Tuning a nanobody against a Flavobacteriales CHAP domain

The target, from a CHAP domain-containing protein of a Flavobacteriales bacterium: MAWSATDAVKHAEDNAFATSQKKCAGYVKKALVAGGLAAIDCVHARSCGGGLEAQGFTMVMDQNTDTGTYEKGDVVVIESFADPDGEGKLKGSASGHMAIWNGSIWISDFKQSKDVYPGAGYRMAKPAYKVYRNSGK

The starting binder, a 119-residue nanobody: EVQLVESGGGVVQPGGSLRLSCAASGSIFSSYHMAWYRQAPGKQRELVALITRRGRIHSADSVKGRFTISRVNAKDTVYLQMNSLRPEDTALYYCYMLRVVGDDDEDYWGQGTLVTVSS

This is the structural model for those sequences.
Amino acid sequence: MAWSATDAVKHAEDNAFATSQKKCAGYVKKALVAGGLAAIDCVHARSCGGGLEAQGFTMVMDQNTDTGTYEKGDVVVIESFADPDGEGKLKGSASGHMAIWNGSIWISDFKQSKDVYPGAGYRMAKPAYKVYRNSGK
Amino acid sequence: EVQLVESGGGVVQPGGSLRLSCAASGSIFSSYHMAWYRQAPGKQRELVALITRRGRIHSADSVKGRFTISRVNAKDTVYLQMNSLRPEDTALYYCYMLRVVGDDDEDYWGQGTLVTVSS
């Protein structure tokens, strides 16, 4: 089955929760399978870039080159980072983050309403990220 | 309307000092975490230092011992004291503030103030 960004995004939209379930990589991986791809082999979101590339994605932007203009089915992979406040009130992430672009918002295990960063800790720390795209092959 | 206005940037020789200020308006300043970021041409905007609403401080390793963030809530102002400046500190410096609101957050950026460290 050929890649369908529309099917992947529909799956992500149908399964997203109101708030994070701390399973962003698992939810995005299921969306990619719904879009016709083989399951990618990675445990933590931060390590999924190679699996995306094996499934026909290429990196099209990073945090330095990001224009804010994405295509439906784009996937972001965000690096791990320590608690930016050193005390856990602004939380870091050991696993990093992963989300898929539906044409309007980023979706992981929940719908992200603001930007590529899923929460306050991310927005304070601004860890590095890469945006991957699969152009149909 | 929330605004952040930075000041204090300029040209300084290596080893010199500058003090940056960021005045906030249109908000309850004491409810926000404050930070300074910097961006050199062609580089990502990076966190320099933050100070939480309760006064806890974190600084990037590259500036520890040289830069000190502070805040005066009565003046709605955050400061960055920059000592022992190096050419690699040359960047546009941005004030940033963020507060958590329920399951969401509000954040705001200043326009930036340029710091140039030249030999």

The site consisted mostly of target loops, along with helical residues Ala120, Arg123 and Met124. The binder's His33, Leu50 and Tyr96 gathered around the target's Met124, while its framework residue Tyr37 hydrogen-bonded to that methionine's backbone. Of the binder's recognition loops, CDR2 met the target's Pro84, Asp85 and Glu87, and an acidic stretch of CDR3 faced the target's Lys114 and Arg123.

Every structure and binding outcome here came from a model, and none was measured. Residues are numbered sequentially along each chain, with no antibody scheme. Each candidate added substitutions to the working design, meaning the best binder up to that point.

1. Against the starting design, tryptophan in place of Asp105 with isoleucine in place of Asp107 likely lost on predicted binding. The binder's Asp105 had formed a salt bridge with target Arg123, packed against target Ala120 and made a backbone hydrogen bond to target Lys114; Asp107 only grazed Arg123. The candidate could not be placed reliably, but trading acids for hydrophobic groups plausibly suited this basic patch poorly.

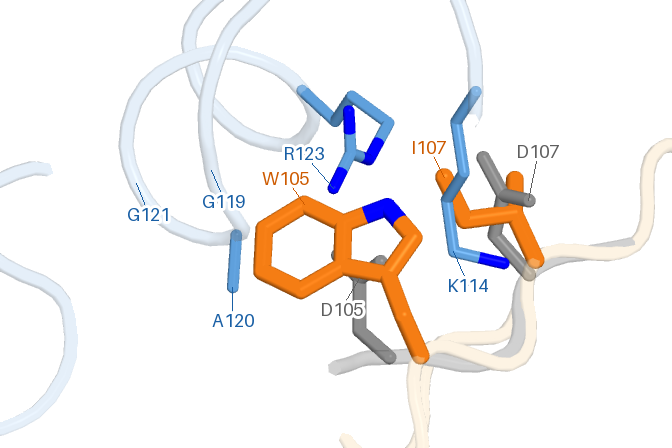
Tryptophan in place of Asp105 and isoleucine in place of Asp107, laid onto the earlier pose, with old side chains gray, new ones orange and target residues, including Lys114, Ala120 and Arg123, blue. The close-ups each come from a single predicted structure, whose polar contacts are dashed; the description keeps to bonds found in a majority of the models.

2. With tyrosine in place of Asp105, the binder was predicted to hold the target less avidly. No dependable pose emerged. Tyrosine could not reproduce the salt bridge to target Arg123, and its ring may have been too large for the space beside target Ala120.

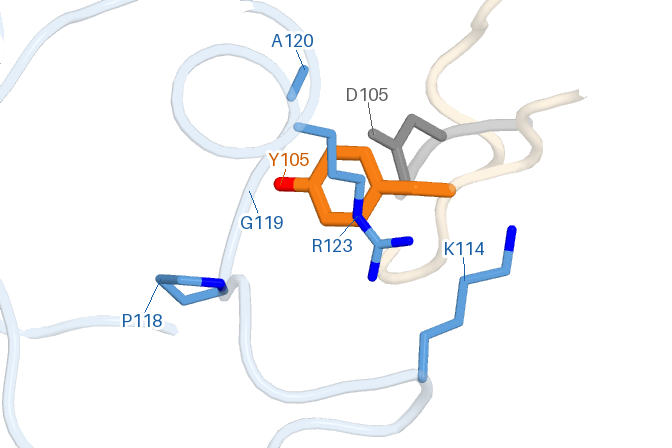
Tyrosine in place of Asp105, beside target Lys114, Ala120 and Arg123.

3. If tyrosine were put in place of His33 and leucine in place of Asp105, the model suggested, binding would be compromised. In CDR1, His33 had rested on the target's Leu90 and Met124, while Asp105 had paired with target Arg123 through a charge that leucine lacks. The new arrangement was uncertain, and the two effects could not be separated from this candidate alone.

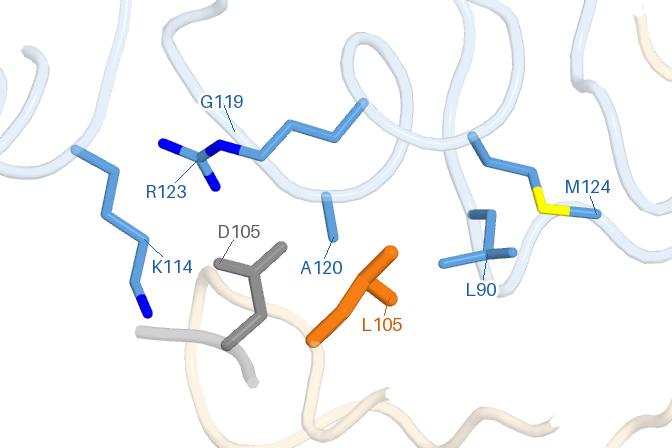
Leucine in place of Asp105, with target Leu90, Lys114, Ala120, Arg123 and Met124.

4. With threonine in place of Asp103, predicted affinity decreased relative to the working design. This CDR3 aspartate had only brushed the target's Thr19, and the candidate had no trustworthy pose, so the contacts did not explain the loss.

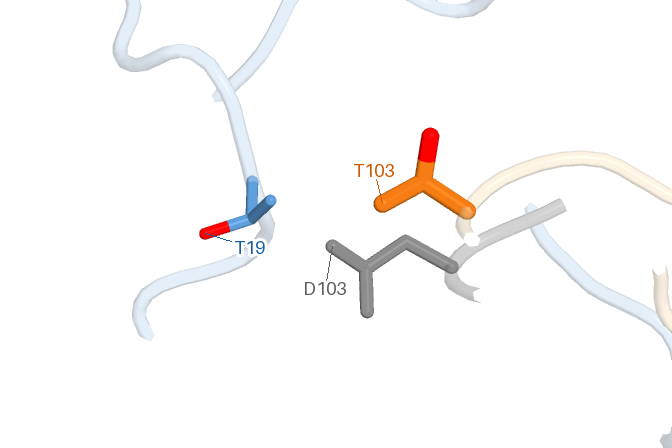
Threonine in place of Asp103, near target Thr19.

5. The takeaway for arginine in place of Asp104 and glutamine in place of Asp105 was that modelled binding deteriorated. The aspartates had formed salt bridges with the target's Lys114 and Arg123, respectively. The new contacts could not be established, but putting a positive charge opposite those basic residues may have turned attraction into repulsion.

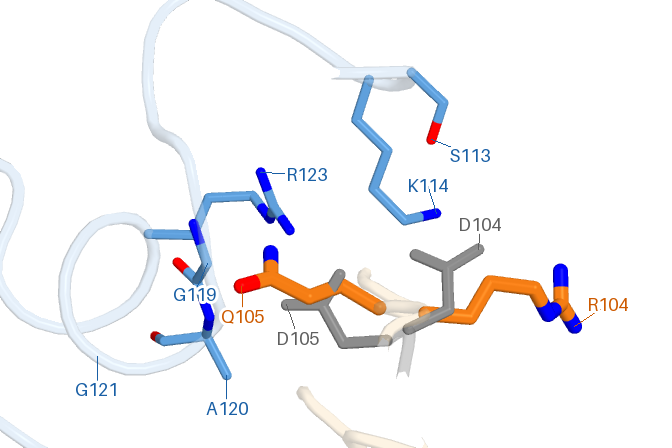
Arginine in place of Asp104 and glutamine in place of Asp105, laid onto the earlier pose near target Lys114 and Arg123.

6. Against the working design, still the starting sequence, tyrosine in place of His33 likely won on predicted binding. Like histidine, it packed against the target's Leu90 and Met124, and its larger ring perhaps covered that hydrophobic surface more fully. The binder's Tyr37 gained packing on Met124, while its Arg56 came away from target Glu87. Tyr33 was carried forward, and its success alone pointed to Leu105 as the problem in candidate 3.

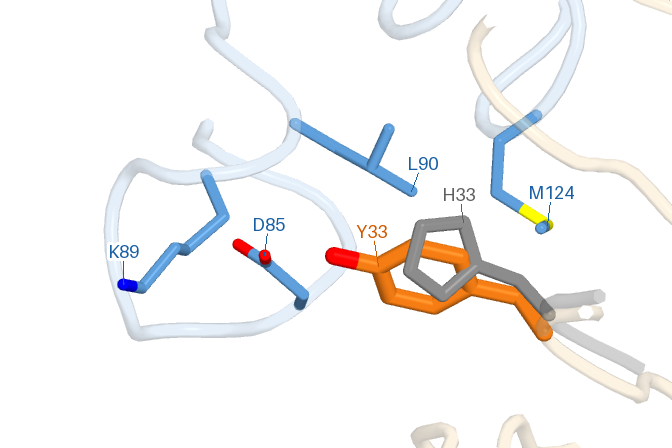
Tyrosine in place of His33, among target Asp85, Lys89, Leu90 and Met124.

7. With phenylalanine in place of Tyr33 and isoleucine in place of Leu50, the binder was expected to bind less avidly. Ile50 preserved the CDR2 contacts with target Pro84, Asp85 and Met124, whereas Phe33 kept target Leu90 but lost Met124. Either the missing hydroxyl or isoleucine's different branching could have disturbed the fit.

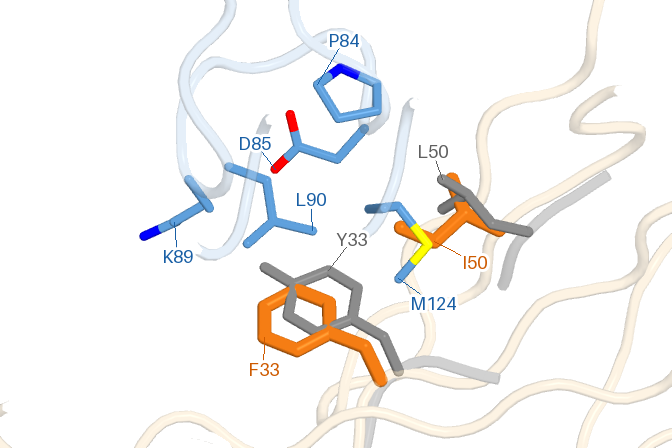
Phenylalanine in place of Tyr33 and isoleucine in place of Leu50, with target Pro84, Asp85, Leu90 and Met124.

8. If proline were put in place of Leu98 and serine in place of Asp105, binding would probably be severely compromised, according to the model. Both original residues had leaned on target Ala120, and Asp105 now had salt bridges to target Lys114 and Arg123. No convincing complex emerged. Proline may have distorted the CDR3 backbone, though the simultaneous loss of charge clouded that reading.

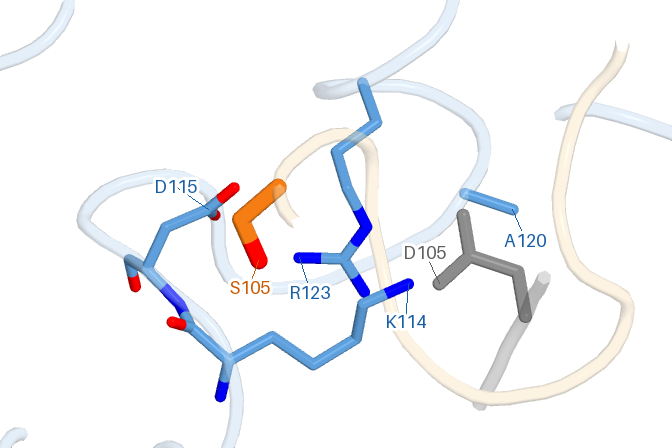
Serine in place of Asp105, laid onto the earlier pose near target Lys114, Ala120 and Arg123.

9. With valine in place of Asp105, computed affinity fell sharply from that of the working design. The model could not settle on a placement. Valine's branched, nonpolar side chain offered nothing to replace the salt bridges with target Lys114 and Arg123, and it may also have restricted the loop's shape.

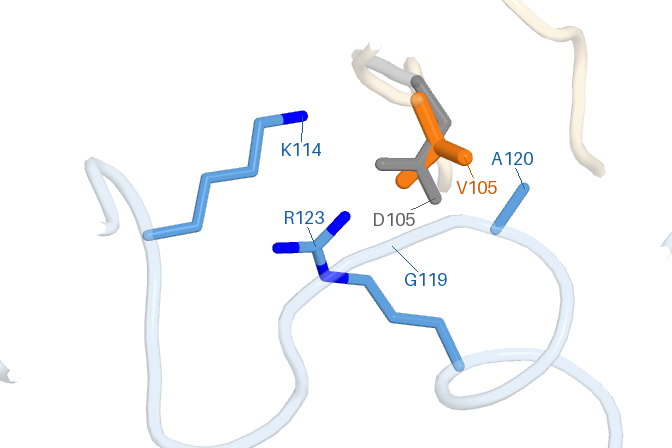
Valine in place of Asp105, beside target Lys114, Ala120 and Arg123.

10. For threonine in place of His58 and serine in place of Asp105, the takeaway was that predicted binding improved. Ser105 gave up the salt bridges but hydrogen-bonded to target Arg123, keeping the backbone bond to target Lys114 and the packing on target Ala120. In CDR2, His58 had bonded to the backbone of target Asp85; Thr58 only skimmed that loop, and the binder's Arg56 took up such a bond and regained target Glu87. Both substitutions were kept. Neither could claim the gain alone, but position 105 evidently could do without a charge.

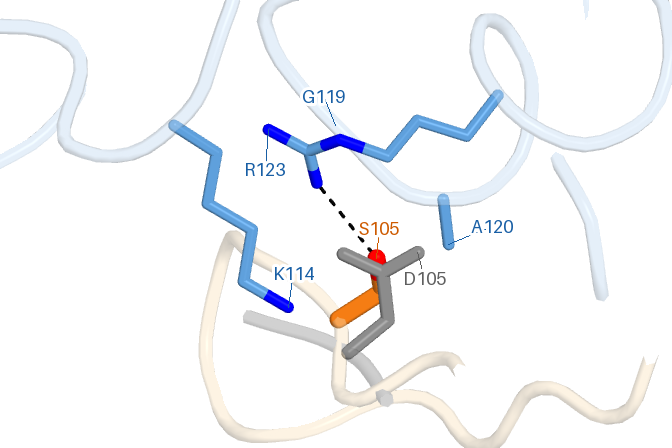
Serine in place of Asp105, with target Lys114, Gly119, Ala120 and Arg123.

11. Against the working design, leucine in place of Ser105 with glutamine in place of Asp107 likely lost heavily on predicted binding. The pair removed the hydroxyl that bonded to target Arg123 and an acid that by now paired with target Lys114. Although the resulting pose was unreliable, the loss fitted the earlier trouble with hydrophobic side chains at 105.

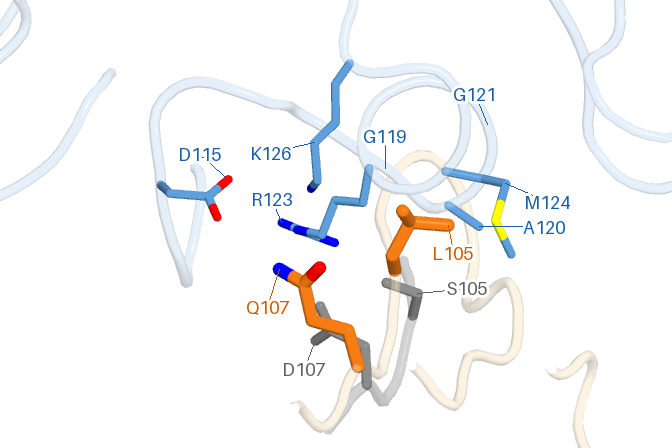
Leucine in place of Ser105 and glutamine in place of Asp107, laid onto the earlier pose near target Ala120, Arg123 and Lys126.

12. With glycine in place of Arg56 and valine in place of Leu98, the binder was predicted to bind far less avidly. Arg56 had lain along target Gly86 and Glu87 and bonded to the backbone of target Asp85, while Leu98 reached target Ala120. Shortening both side chains probably withdrew support from separate parts of the site, though there was no credible pose to confirm it.

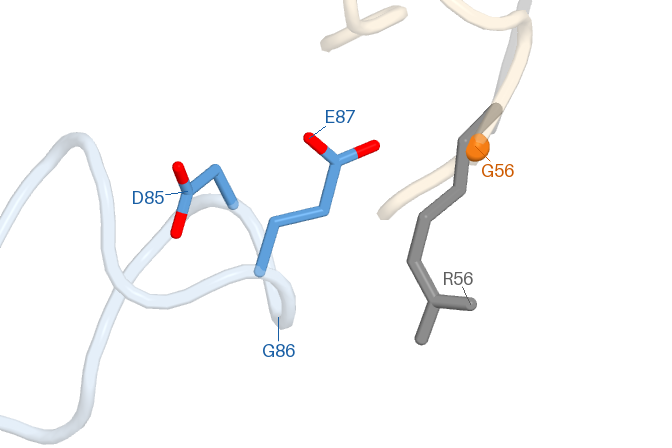
Glycine in place of Arg56, beside target Asp85, Gly86 and Glu87.

13. If aspartate were put in place of Ile28 and glycine in place of Asp107, the model indicated, binding would probably improve. Position 28 in CDR1 had no lasting target contact before or after, and Gly107 surrendered the salt bridge to target Lys114. Elsewhere, the binder's Gln44 gained a hydrogen bond to target Tyr117 and packing on target Lys126. Yet its Tyr33 and Ala35 left target Met124, its Leu50 left target Pro84, and its Arg53 approached the like-charged target Lys89. These mixed shifts gave no clear explanation. Both substitutions joined the working design.

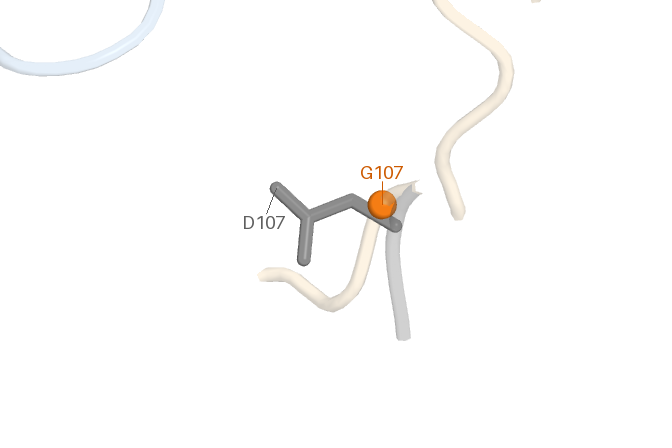
Glycine in place of Asp107, with the earlier binder laid onto the candidate's pose and no target residue near enough to draw.

14. With serine in place of Arg56, predicted affinity dropped steeply relative to the working design. Arginine had hydrogen-bonded to the backbone of target Gly86 and packed against that residue and neighboring Glu87. The candidate's position was unresolved, but serine was presumably too short to do the same, as glycine would have been in candidate 12.

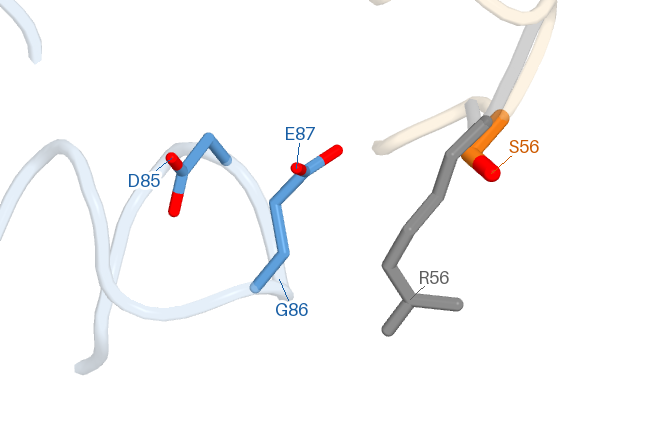
Serine in place of Arg56, near target Asp85, Gly86 and Glu87.

15. The takeaway for tryptophan in place of Thr58 and serine in place of Tyr96 was that computed binding deteriorated greatly. Trp58 rested on target Pro84 but lacked threonine's hydrogen bond to that residue's backbone and its contact with target Asp85. Ser96 lost tyrosine's packing on target Met124, and the binder's Leu47 shifted from Met124 to target Ala125. The binder's Gln44 also stopped packing against target Lys126. Uncovering the methionine was a plausible cost, although neither substitution was tested alone.

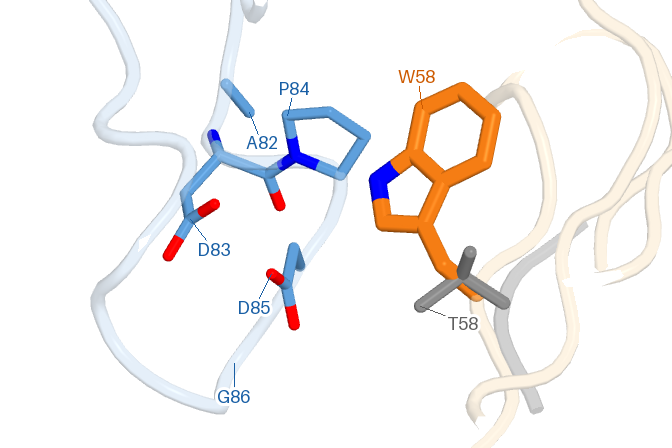
Tryptophan in place of Thr58, beside target Pro84, Asp85 and Gly86.

16. Against the working design, glutamate in place of Asp104 with glycine in place of Ser105 likely won on modelled binding. Glu104 retained the salt bridges to target Lys114 and Arg123. Ser105 had by then been only loosely in touch with target Lys114 and Ala120, so glycine, which still grazed Ala120, sacrificed little. The binder's Leu98 gained packing on target Leu90, and its Val100 on target Lys89. A longer acid beside a flexible glycine may have let CDR3 settle more closely, and both were kept.

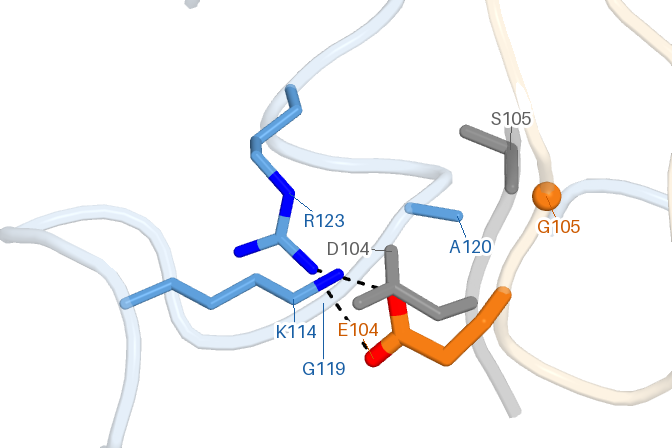
Glutamate in place of Asp104 and glycine in place of Ser105, with target Lys114, Ala120 and Arg123.

17. With glycine in place of Tyr33 and phenylalanine in place of Leu98, the binder was expected to hold the target much less avidly. Tyr33 had been hydrogen-bonding to target Asp85 and packing against target Leu90, while Leu98 touched both Leu90 and target Met124. No reliable structure resulted. Glycine probably left a gap that a rigid ring at 98 could not make good.

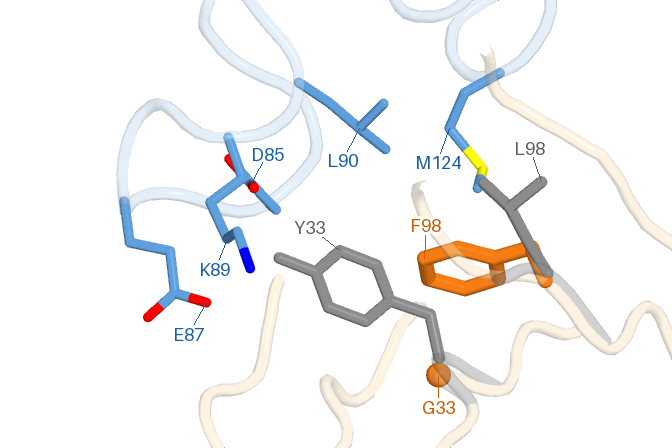
Glycine in place of Tyr33 and phenylalanine in place of Leu98, laid onto the earlier pose near target Asp85, Leu90 and Met124.

The best design overall was candidate 16: EVQLVESGGGVVQPGGSLRLSCAASGSDFSSYYMAWYRQAPGKQRELVALITRRGRITSADSVKGRFTISRVNAKDTVYLQMNSLRPEDTALYYCYMLRVVGDEGEGYWGQGTLVTVSS

It differed from the start by Asp28, Tyr33, Thr58, Glu104, Gly105 and Gly107. Its predicted binding was far better than the starting design's, with moderate confidence in the modelled interface.

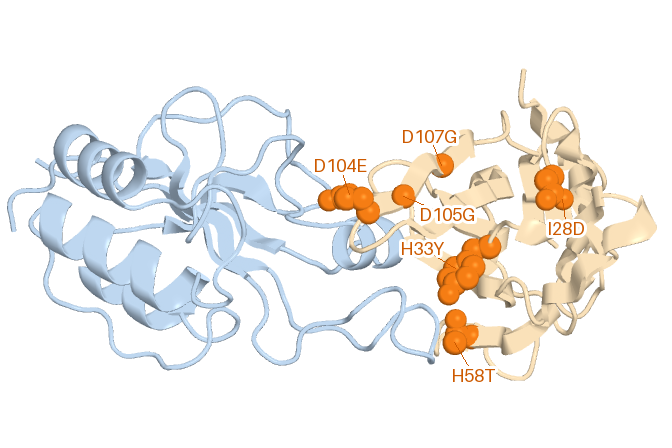
The whole final complex, with the target pale blue, the binder pale orange and side chains that differ from the start as orange spheres.

The predictions favored a binder that covered the target's Met124 and Leu90 with aromatic and aliphatic side chains. The binder's Tyr37, Leu47, Leu50, Tyr96 and Leu98 surrounded the methionine, while its Tyr33, Leu98 and Val100 met the leucine. Tyrosine at 33, which ultimately also bonded to target Asp85, was the only substitution shown to help by itself. Framework Gln44 extended the interface with hydrogen bonds to target Asn64, Tyr117 and Lys126.

Around that core, they favored a long arginine at binder position 56 and a compact threonine at 58, both bonding to the backbone of the target loop from Pro84 to Glu87. In CDR3 they favored an acid at 104, facing target Lys114 and Arg123, and keeping Asp103, whose backbone ended up bonded to that of target Ala120. Position 105 accepted aspartate, serine or glycine, the last two alongside other substitutions.

The clearest things to avoid, on these predictions, were bulky or hydrophobic residues at binder position 105, a short side chain at 56 and threonine at 103. Reversing the charge at 104, removing the rings at 33 or 96, and replacing Leu98 also fared poorly, though each was tried only in combination.